Interviewer: The target is endo-polygalacturonase, a bacterial enzyme, and the binder is a 92-residue minibinder. Everything discussed here, structures and outcomes alike, is computed; no assay has measured any of it.

Target sequence: MVSAAINRGDGLDDIRNITIRNIRGYCAGGHHIVRFLNASGLRIHDVLLDGLIDTSGSAKPGRAAIKIGDSNPRWGGVTPLGDTCRIVISNIMSRSQHTVLIAGSLSESIVSNVIKYDAEGPPITFESGEQNIRNVVFANLQGMPPAGE

Starting binder, the first template: MKKRSFEIPVDNLLPGSTTGLKMPTLEARQLSDDTVEVTLRIEKNGETRTFTRRFPASWVDPDKSERQIRGEVLSALVVLYSQDEDLQRFLD

Interviewer: The first variant carries one mutation, G71A. What does G71 do in the template?

Designer: G71 is on the binder's helix 1, with only slight contact to the target's F126, S128 and G129. G71A is predicted to be helpful, so it joins the template. A71 now rests against F126 and S128. The likely reason is size: the added methyl gives the helix something to touch them with. Elsewhere the binder's W59 and P56 lose some contacts, so the gain is not free.

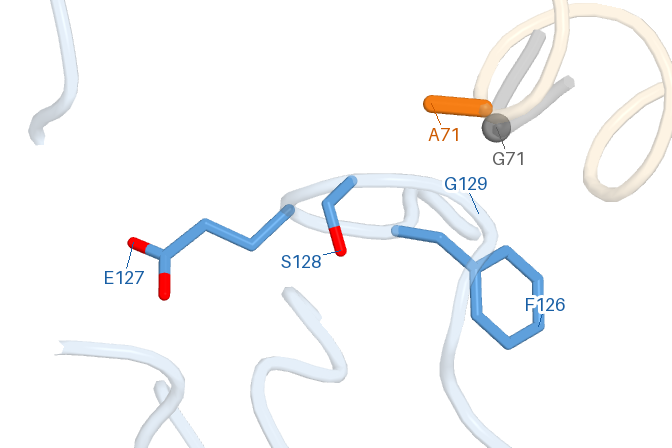
G71A in close-up, with the old side chain in gray, the new one in orange and the target's F126, E127, S128 and G129 in blue. In every panel, a dashed line is a polar contact in that particular model; the discussion ignores those that don't recur across predictions.

Interviewer: Next is L80M, on the same helix. Does L80 touch the target?

Designer: Not steadily. Even so, L80M is predicted to be helpful and is carried forward. M80 has no steady contact either, so its own surroundings don't explain the result. Other binder residues do shift: P56 meets the target's P146 again, W59 regains M144, and R67 settles against S128, while S58 loses its packing on E120.

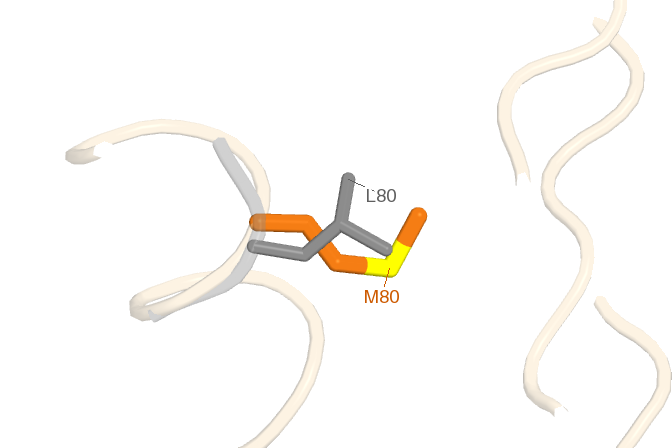
L80M in close-up, with no target residue close enough to be drawn.

Interviewer: Now W59R, in a binder loop. What would the arginine replace?

Designer: A broad aromatic contact: W59 lies against the target's G121, P122, G143 and M144. W59R is predicted to be very harmful, and the template stays as it was. The model gives no reliable placement for this variant, so there are no new contacts to read. Probably a charged, non-aromatic chain is a poor substitute on this largely uncharged patch.

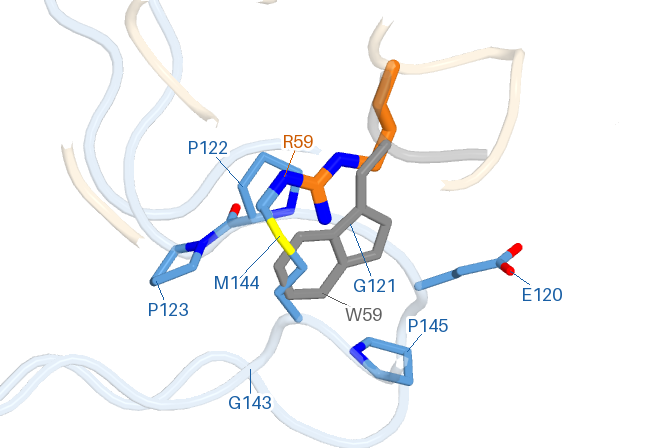
W59R in close-up, with the target's E120, G121, P122, P123, G143, M144 and P145.

Interviewer: The next variant combines N12M, L14N, S32D and R67E. Where do those four sit?

Designer: N12 and L14 are in a binder loop. N12 lightly meets the target's G129, Q131, N132 and I133, and L14 is buried against I133 and F138. S32, on a strand, has no steady contact, and R67, on helix 1, lies against S128. Together the mutations are predicted to be harmful, so none is kept. M12 does reach I133, but N14 has only light contact with N135, V136 and V137, and E67 ends up near the target's E130. Two negative charges facing each other may be part of the cost, though the set doesn't show which mutation matters most.

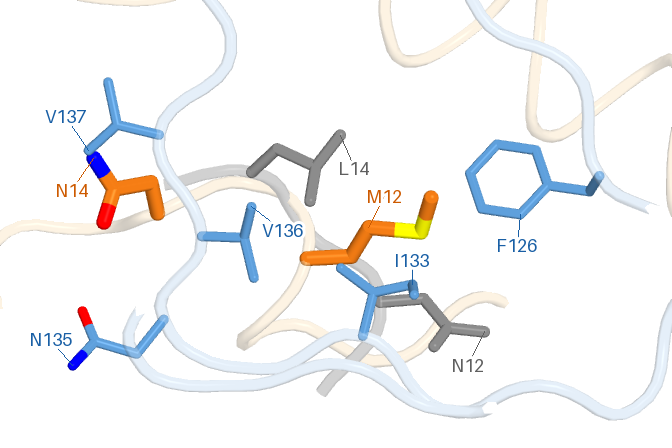
N12M and L14N in close-up, with the old binder laid onto the new pose and the target's F126, I133, N135, V136 and V137.

Interviewer: And W59V together with S82M?

Designer: W59 still covers the target's G121, P122, G143 and M144, while S82, on helix 1, touches F138. The pair is predicted to be very harmful, and the template is unchanged. Again the model offers no dependable placement. Valine is much smaller than tryptophan and has no ring, which probably leaves much of that patch uncovered, but S82M could contribute too.

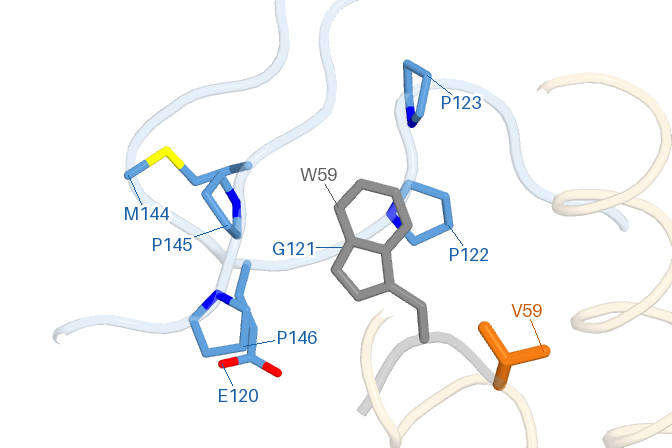
W59V in close-up, laid onto the earlier design's pose, with the target's E120, G121, P122, P123, M144, P145 and P146.

Interviewer: Then comes F6M with R70K.

Designer: F6, on the binder's first strand, has no steady target contact. R70, on helix 1, only grazes the target's G129. The pair is predicted to be helpful, and both mutations enter the template. K70 now lies against G129, while M6 still touches nothing steadily and W59 loses M144. K70 keeps the positive charge and gains a contact, which may help, but the two mutations aren't separated.

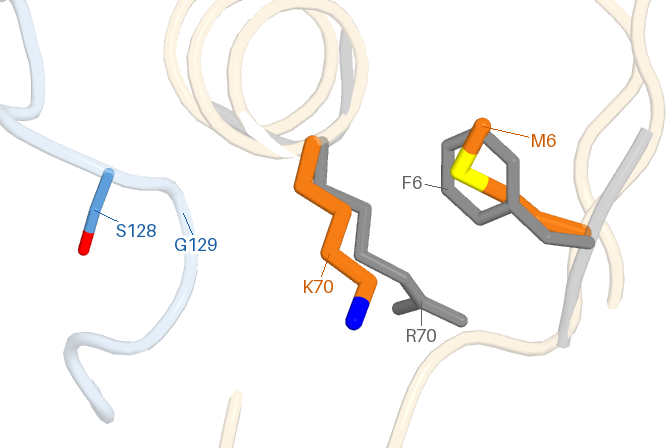
R70K and F6M in close-up, with the target's S128 and G129.

Interviewer: What about L14E, R67V, A71V and S75T in one variant?

Designer: All four positions are in use. L14 sits against the target's I133 and F138, and A71 against F126 and S128. R67 hydrogen-bonds to the backbone of E127, and S75 to the backbone of I124 while also touching P122. The combination is predicted to be very harmful and is dropped. No trustworthy placement comes out, so blame can't be divided. One plausible factor is L14E, which puts a charge where a greasy side chain met greasy target residues.

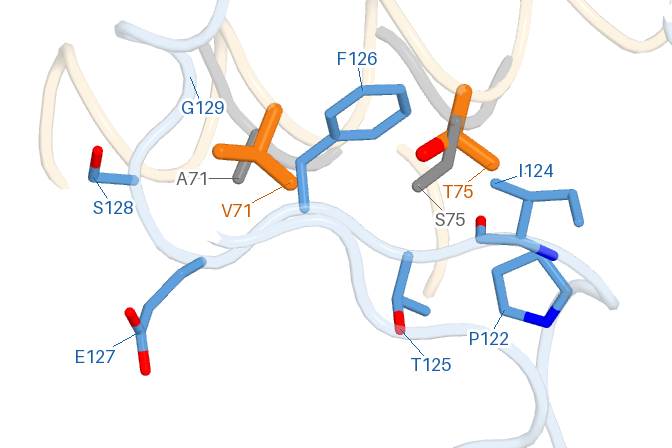
A71V and S75T in close-up, laid onto the earlier design's pose, with the target's P122, I124, T125, F126, E127, S128 and G129.

Interviewer: And D11G, P56V, R67F and V78Y?

Designer: D11, in a loop, forms a salt bridge with the target's R134, a backbone-to-backbone hydrogen bond with I133 and a contact with N132. P56 meets P146, R67 holds the backbone of E127, and V78 nestles among I124, F126 and F138. This set is predicted to be very harmful, so the template stands. The new placement is unreliable. Glycine has no charge to offer R134, which is a likely loss, but any of the other three could matter as much.

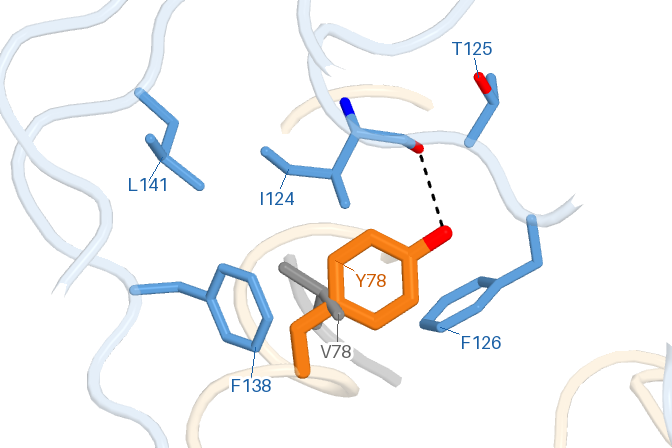
V78Y in close-up, with the target's I124, T125, F126, F138 and L141.

Interviewer: Next, D11E, L13F, A71F and S75A.

Designer: D11 still pairs with the target's R134, A71 touches F126 and S128, and S75 bonds to the backbone of I124. L13, in the loop, has no steady contact. The combination is predicted to be very harmful, and nothing is kept. With no dependable placement, only a partial reason is possible: alanine at 75 lacks the hydroxyl needed for that hydrogen bond. The share of each mutation stays unknown.

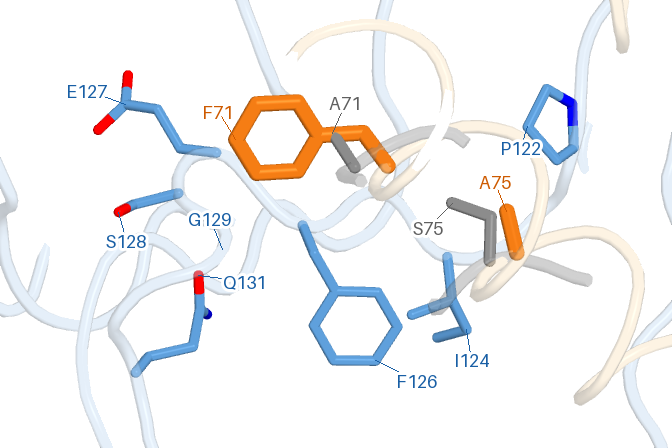
A71F and S75A in close-up, with the target's P122, I124, F126, E127, S128, G129 and Q131.

Interviewer: Here is L13F by itself.

Designer: The leucine it replaces has no steady contact with the target. Alone, L13F is predicted to be very harmful, and the template doesn't change. F13 merely brushes the target's I133. Elsewhere N12 gains a hydrogen bond to the backbone of G129, and K70 a salt bridge with E130. Those look like gains, so the contacts don't explain the result.

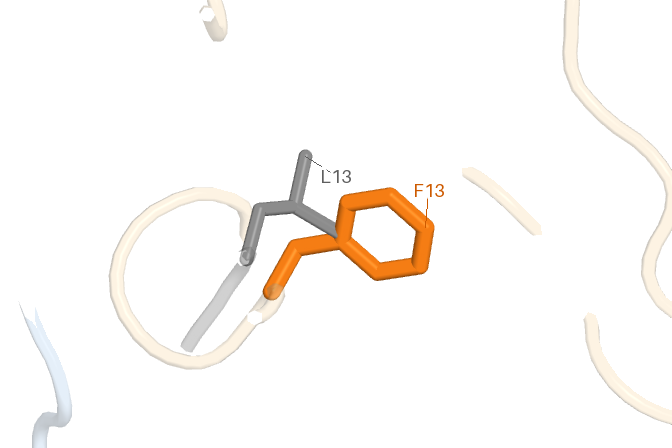
L13F in close-up, with no target residue close enough to be drawn.

Interviewer: Now N12S, L14F, P15M and P56L.

Designer: N12's side chain hydrogen-bonds to the backbone of the target's I133. L14 lies against I133 and F138, P15 against V137, and P56 against P146. The variant is predicted to be very harmful and is set aside. S12 and M15 make only faint contacts, F14 keeps a backbone hydrogen bond to N135 but loses L14's packing, and L56 moves to A147. The binder's V79 also loses P123. Serine is shorter than asparagine, which may be why the bond at 12 goes, but the four effects can't be separated.

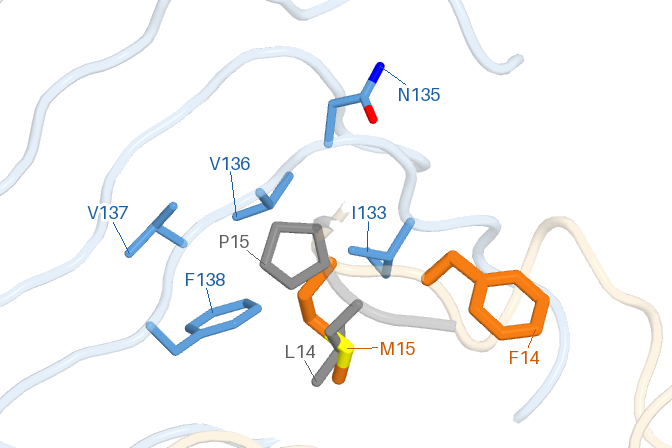
L14F and P15M in close-up, with the target's I133, N135, V136, V137 and F138.

Interviewer: D11R is a single mutation. What does it put at stake?

Designer: The salt bridge to the target's R134, along with D11's contacts to N132 and I133. D11R is predicted to be harmful, and the template keeps its aspartate. R11 only skims I133, and neighbouring L14 loses I133 too. The likely reason is charge: arginine facing arginine repels where aspartate attracted.

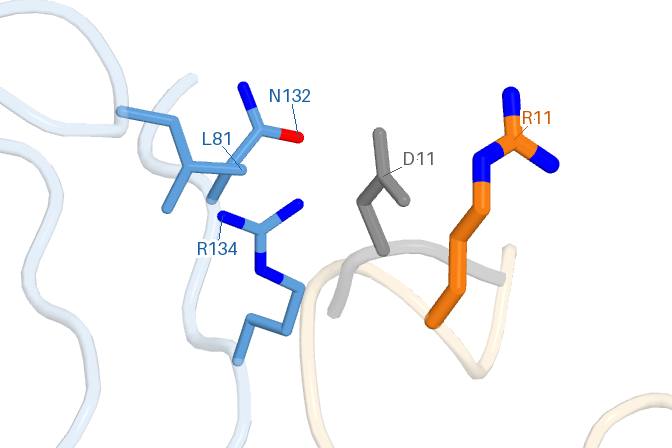
D11R in close-up, with the target's L81, N132 and R134.

Interviewer: And P15W, S58W, W59L and R67N together?

Designer: P15 touches the target's V137, S58 hydrogen-bonds to E120, W59 covers G121, P122 and G143, and R67 holds the backbone of E127. The set is predicted to be very harmful, so the template remains. The model can't place it reliably. Leucine is greasy but smaller than tryptophan and not aromatic, which probably costs contact at 59, though three other mutations cloud the picture.

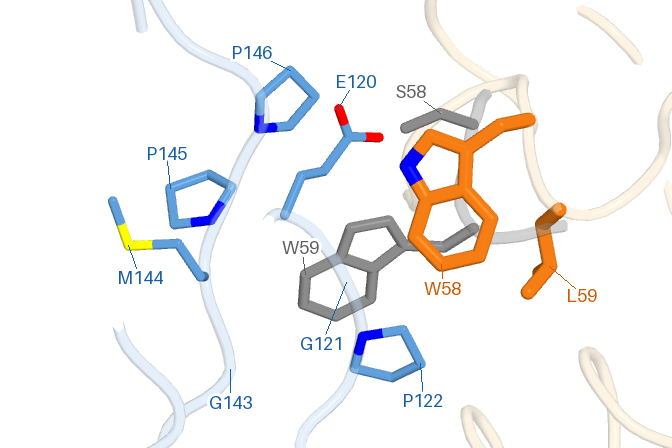
W59L and S58W in close-up, laid onto the earlier design's pose, with the target's E120, G121, P122, G143, M144, P145 and P146.

Interviewer: What of M23P, in another binder loop?

Designer: M23 has no steady target contact, and neither does P23. The mutation is predicted to be harmless, with no real change either way, so the template keeps M23. N12 gains a hydrogen bond to the backbone of the target's Q131, without a visible benefit overall.

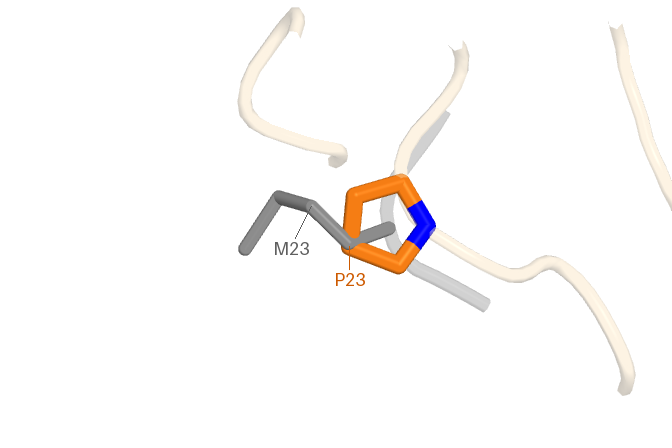
M23P in close-up, with no target residue close enough to be drawn.

Interviewer: V78S tests one position on helix 1.

Designer: There V78 fits against the target's I124, F126 and F138. V78S is predicted to be harmful, and valine stays. S78 keeps F138 but loses the other two. Serine is smaller and polar, so it probably suits this greasy pocket less well.

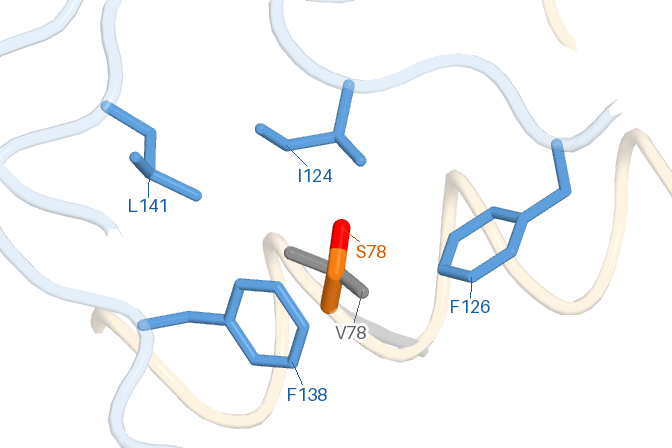
V78S in close-up, with the target's I124, F126, F138 and L141.

Interviewer: Next, L13F appears with L14N, P62L and V79L.

Designer: L13 and P62 have no steady contact in the template. L14 meets the target's I133 and F138, and V79 meets P123. Together the four are predicted to be helpful, and all of them enter the template. F13 now lies firmly against I133, N14 makes backbone hydrogen bonds to I133 and N135, and L79 touches L141 as well as P123. The longer leucine probably accounts for that extra contact. L13F does badly alone, so its value seems to depend on its companions, but which ones is not shown.

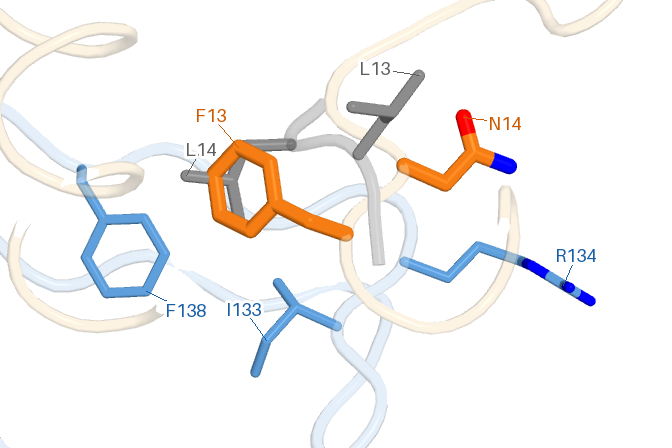
L14N and L13F in close-up, with the old binder laid onto the new pose and the target's I133, R134 and F138.

Interviewer: And N12Q, L74M, L79V and S82I?

Designer: N12 hydrogen-bonds to the target's Q131 and N132, and through its backbone to I133. L74 touches F126 and G129, L79 touches P123 and L141, and S82 touches F138. The set is predicted to be very harmful, and the template holds. Q12 keeps the backbone bond but swaps its other partners for G129. M74 retains both of its contacts and I82 adds L141, yet V79 loses P123 and L141, probably because valine is shorter. P56 also loses P146. No single mutation can be blamed.

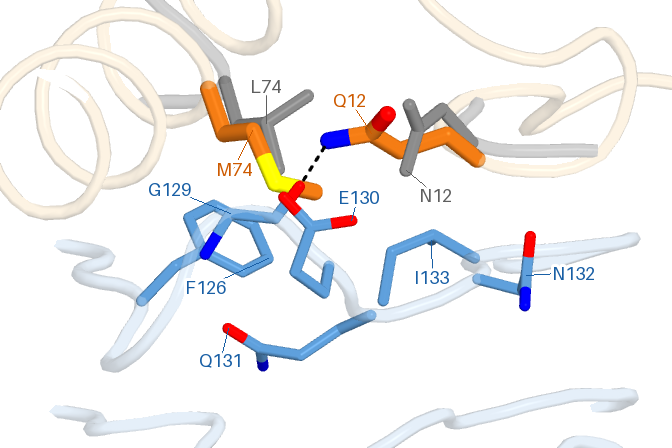
N12Q and L74M in close-up, with the target's F126, G129, E130, Q131, N132 and I133.

Interviewer: Which design is best overall, then?

Designer: The template that gained L13F, L14N, P62L and V79L, on top of G71A, L80M, F6M and R70K. It is predicted to bind far better than the starting design.

Final binder: MKKRSMEIPVDNFNPGSTTGLKMPTLEARQLSDDTVEVTLRIEKNGETRTFTRRFPASWVDLDKSERQIKAEVLSALVLMYSQDEDLQRFLD

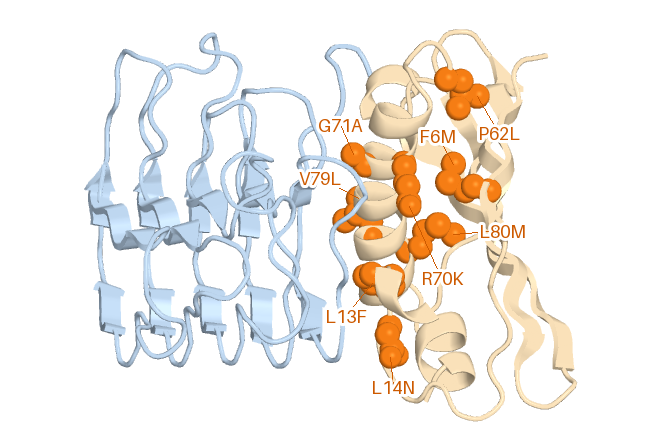
The whole final complex, with the target in pale blue, the binder in pale orange and the side chains that differ from the start as orange spheres.

Interviewer: So what does this target want from a binder?

Designer: The predictions favor a large aromatic at 59, over the target's G121, P122 and M144. Arginine alone fails badly there, and valine and leucine fail in combinations. On helix 1, they favor a compact greasy residue at 78, against I124, F126 and F138; serine is worse, and tyrosine fails in a mixed set. Position 71 wants something small: alanine beats glycine, while valine and phenylalanine appear only in sets that fail. Leucine at 79 suits P123 and L141, and serine at 75 can bond to the backbone of I124, though neither is tested alone.

In the loop, asparagine at 12 makes polar contacts around Q131 to I133, and every set replacing it does worse. Near R134, avoid a positive charge at 11. Aspartate is the safer choice, although its salt bridge is not among the final design's listed contacts. Phenylalanine at 13 is favored only alongside its companion mutations. Near E130, a positive residue at 70 looks sensible and a negative one at 67 looks risky, but both hints come from combined mutations. And L80M is a reminder that a mutation can be predicted to help without touching the target, for reasons the contacts don't reveal.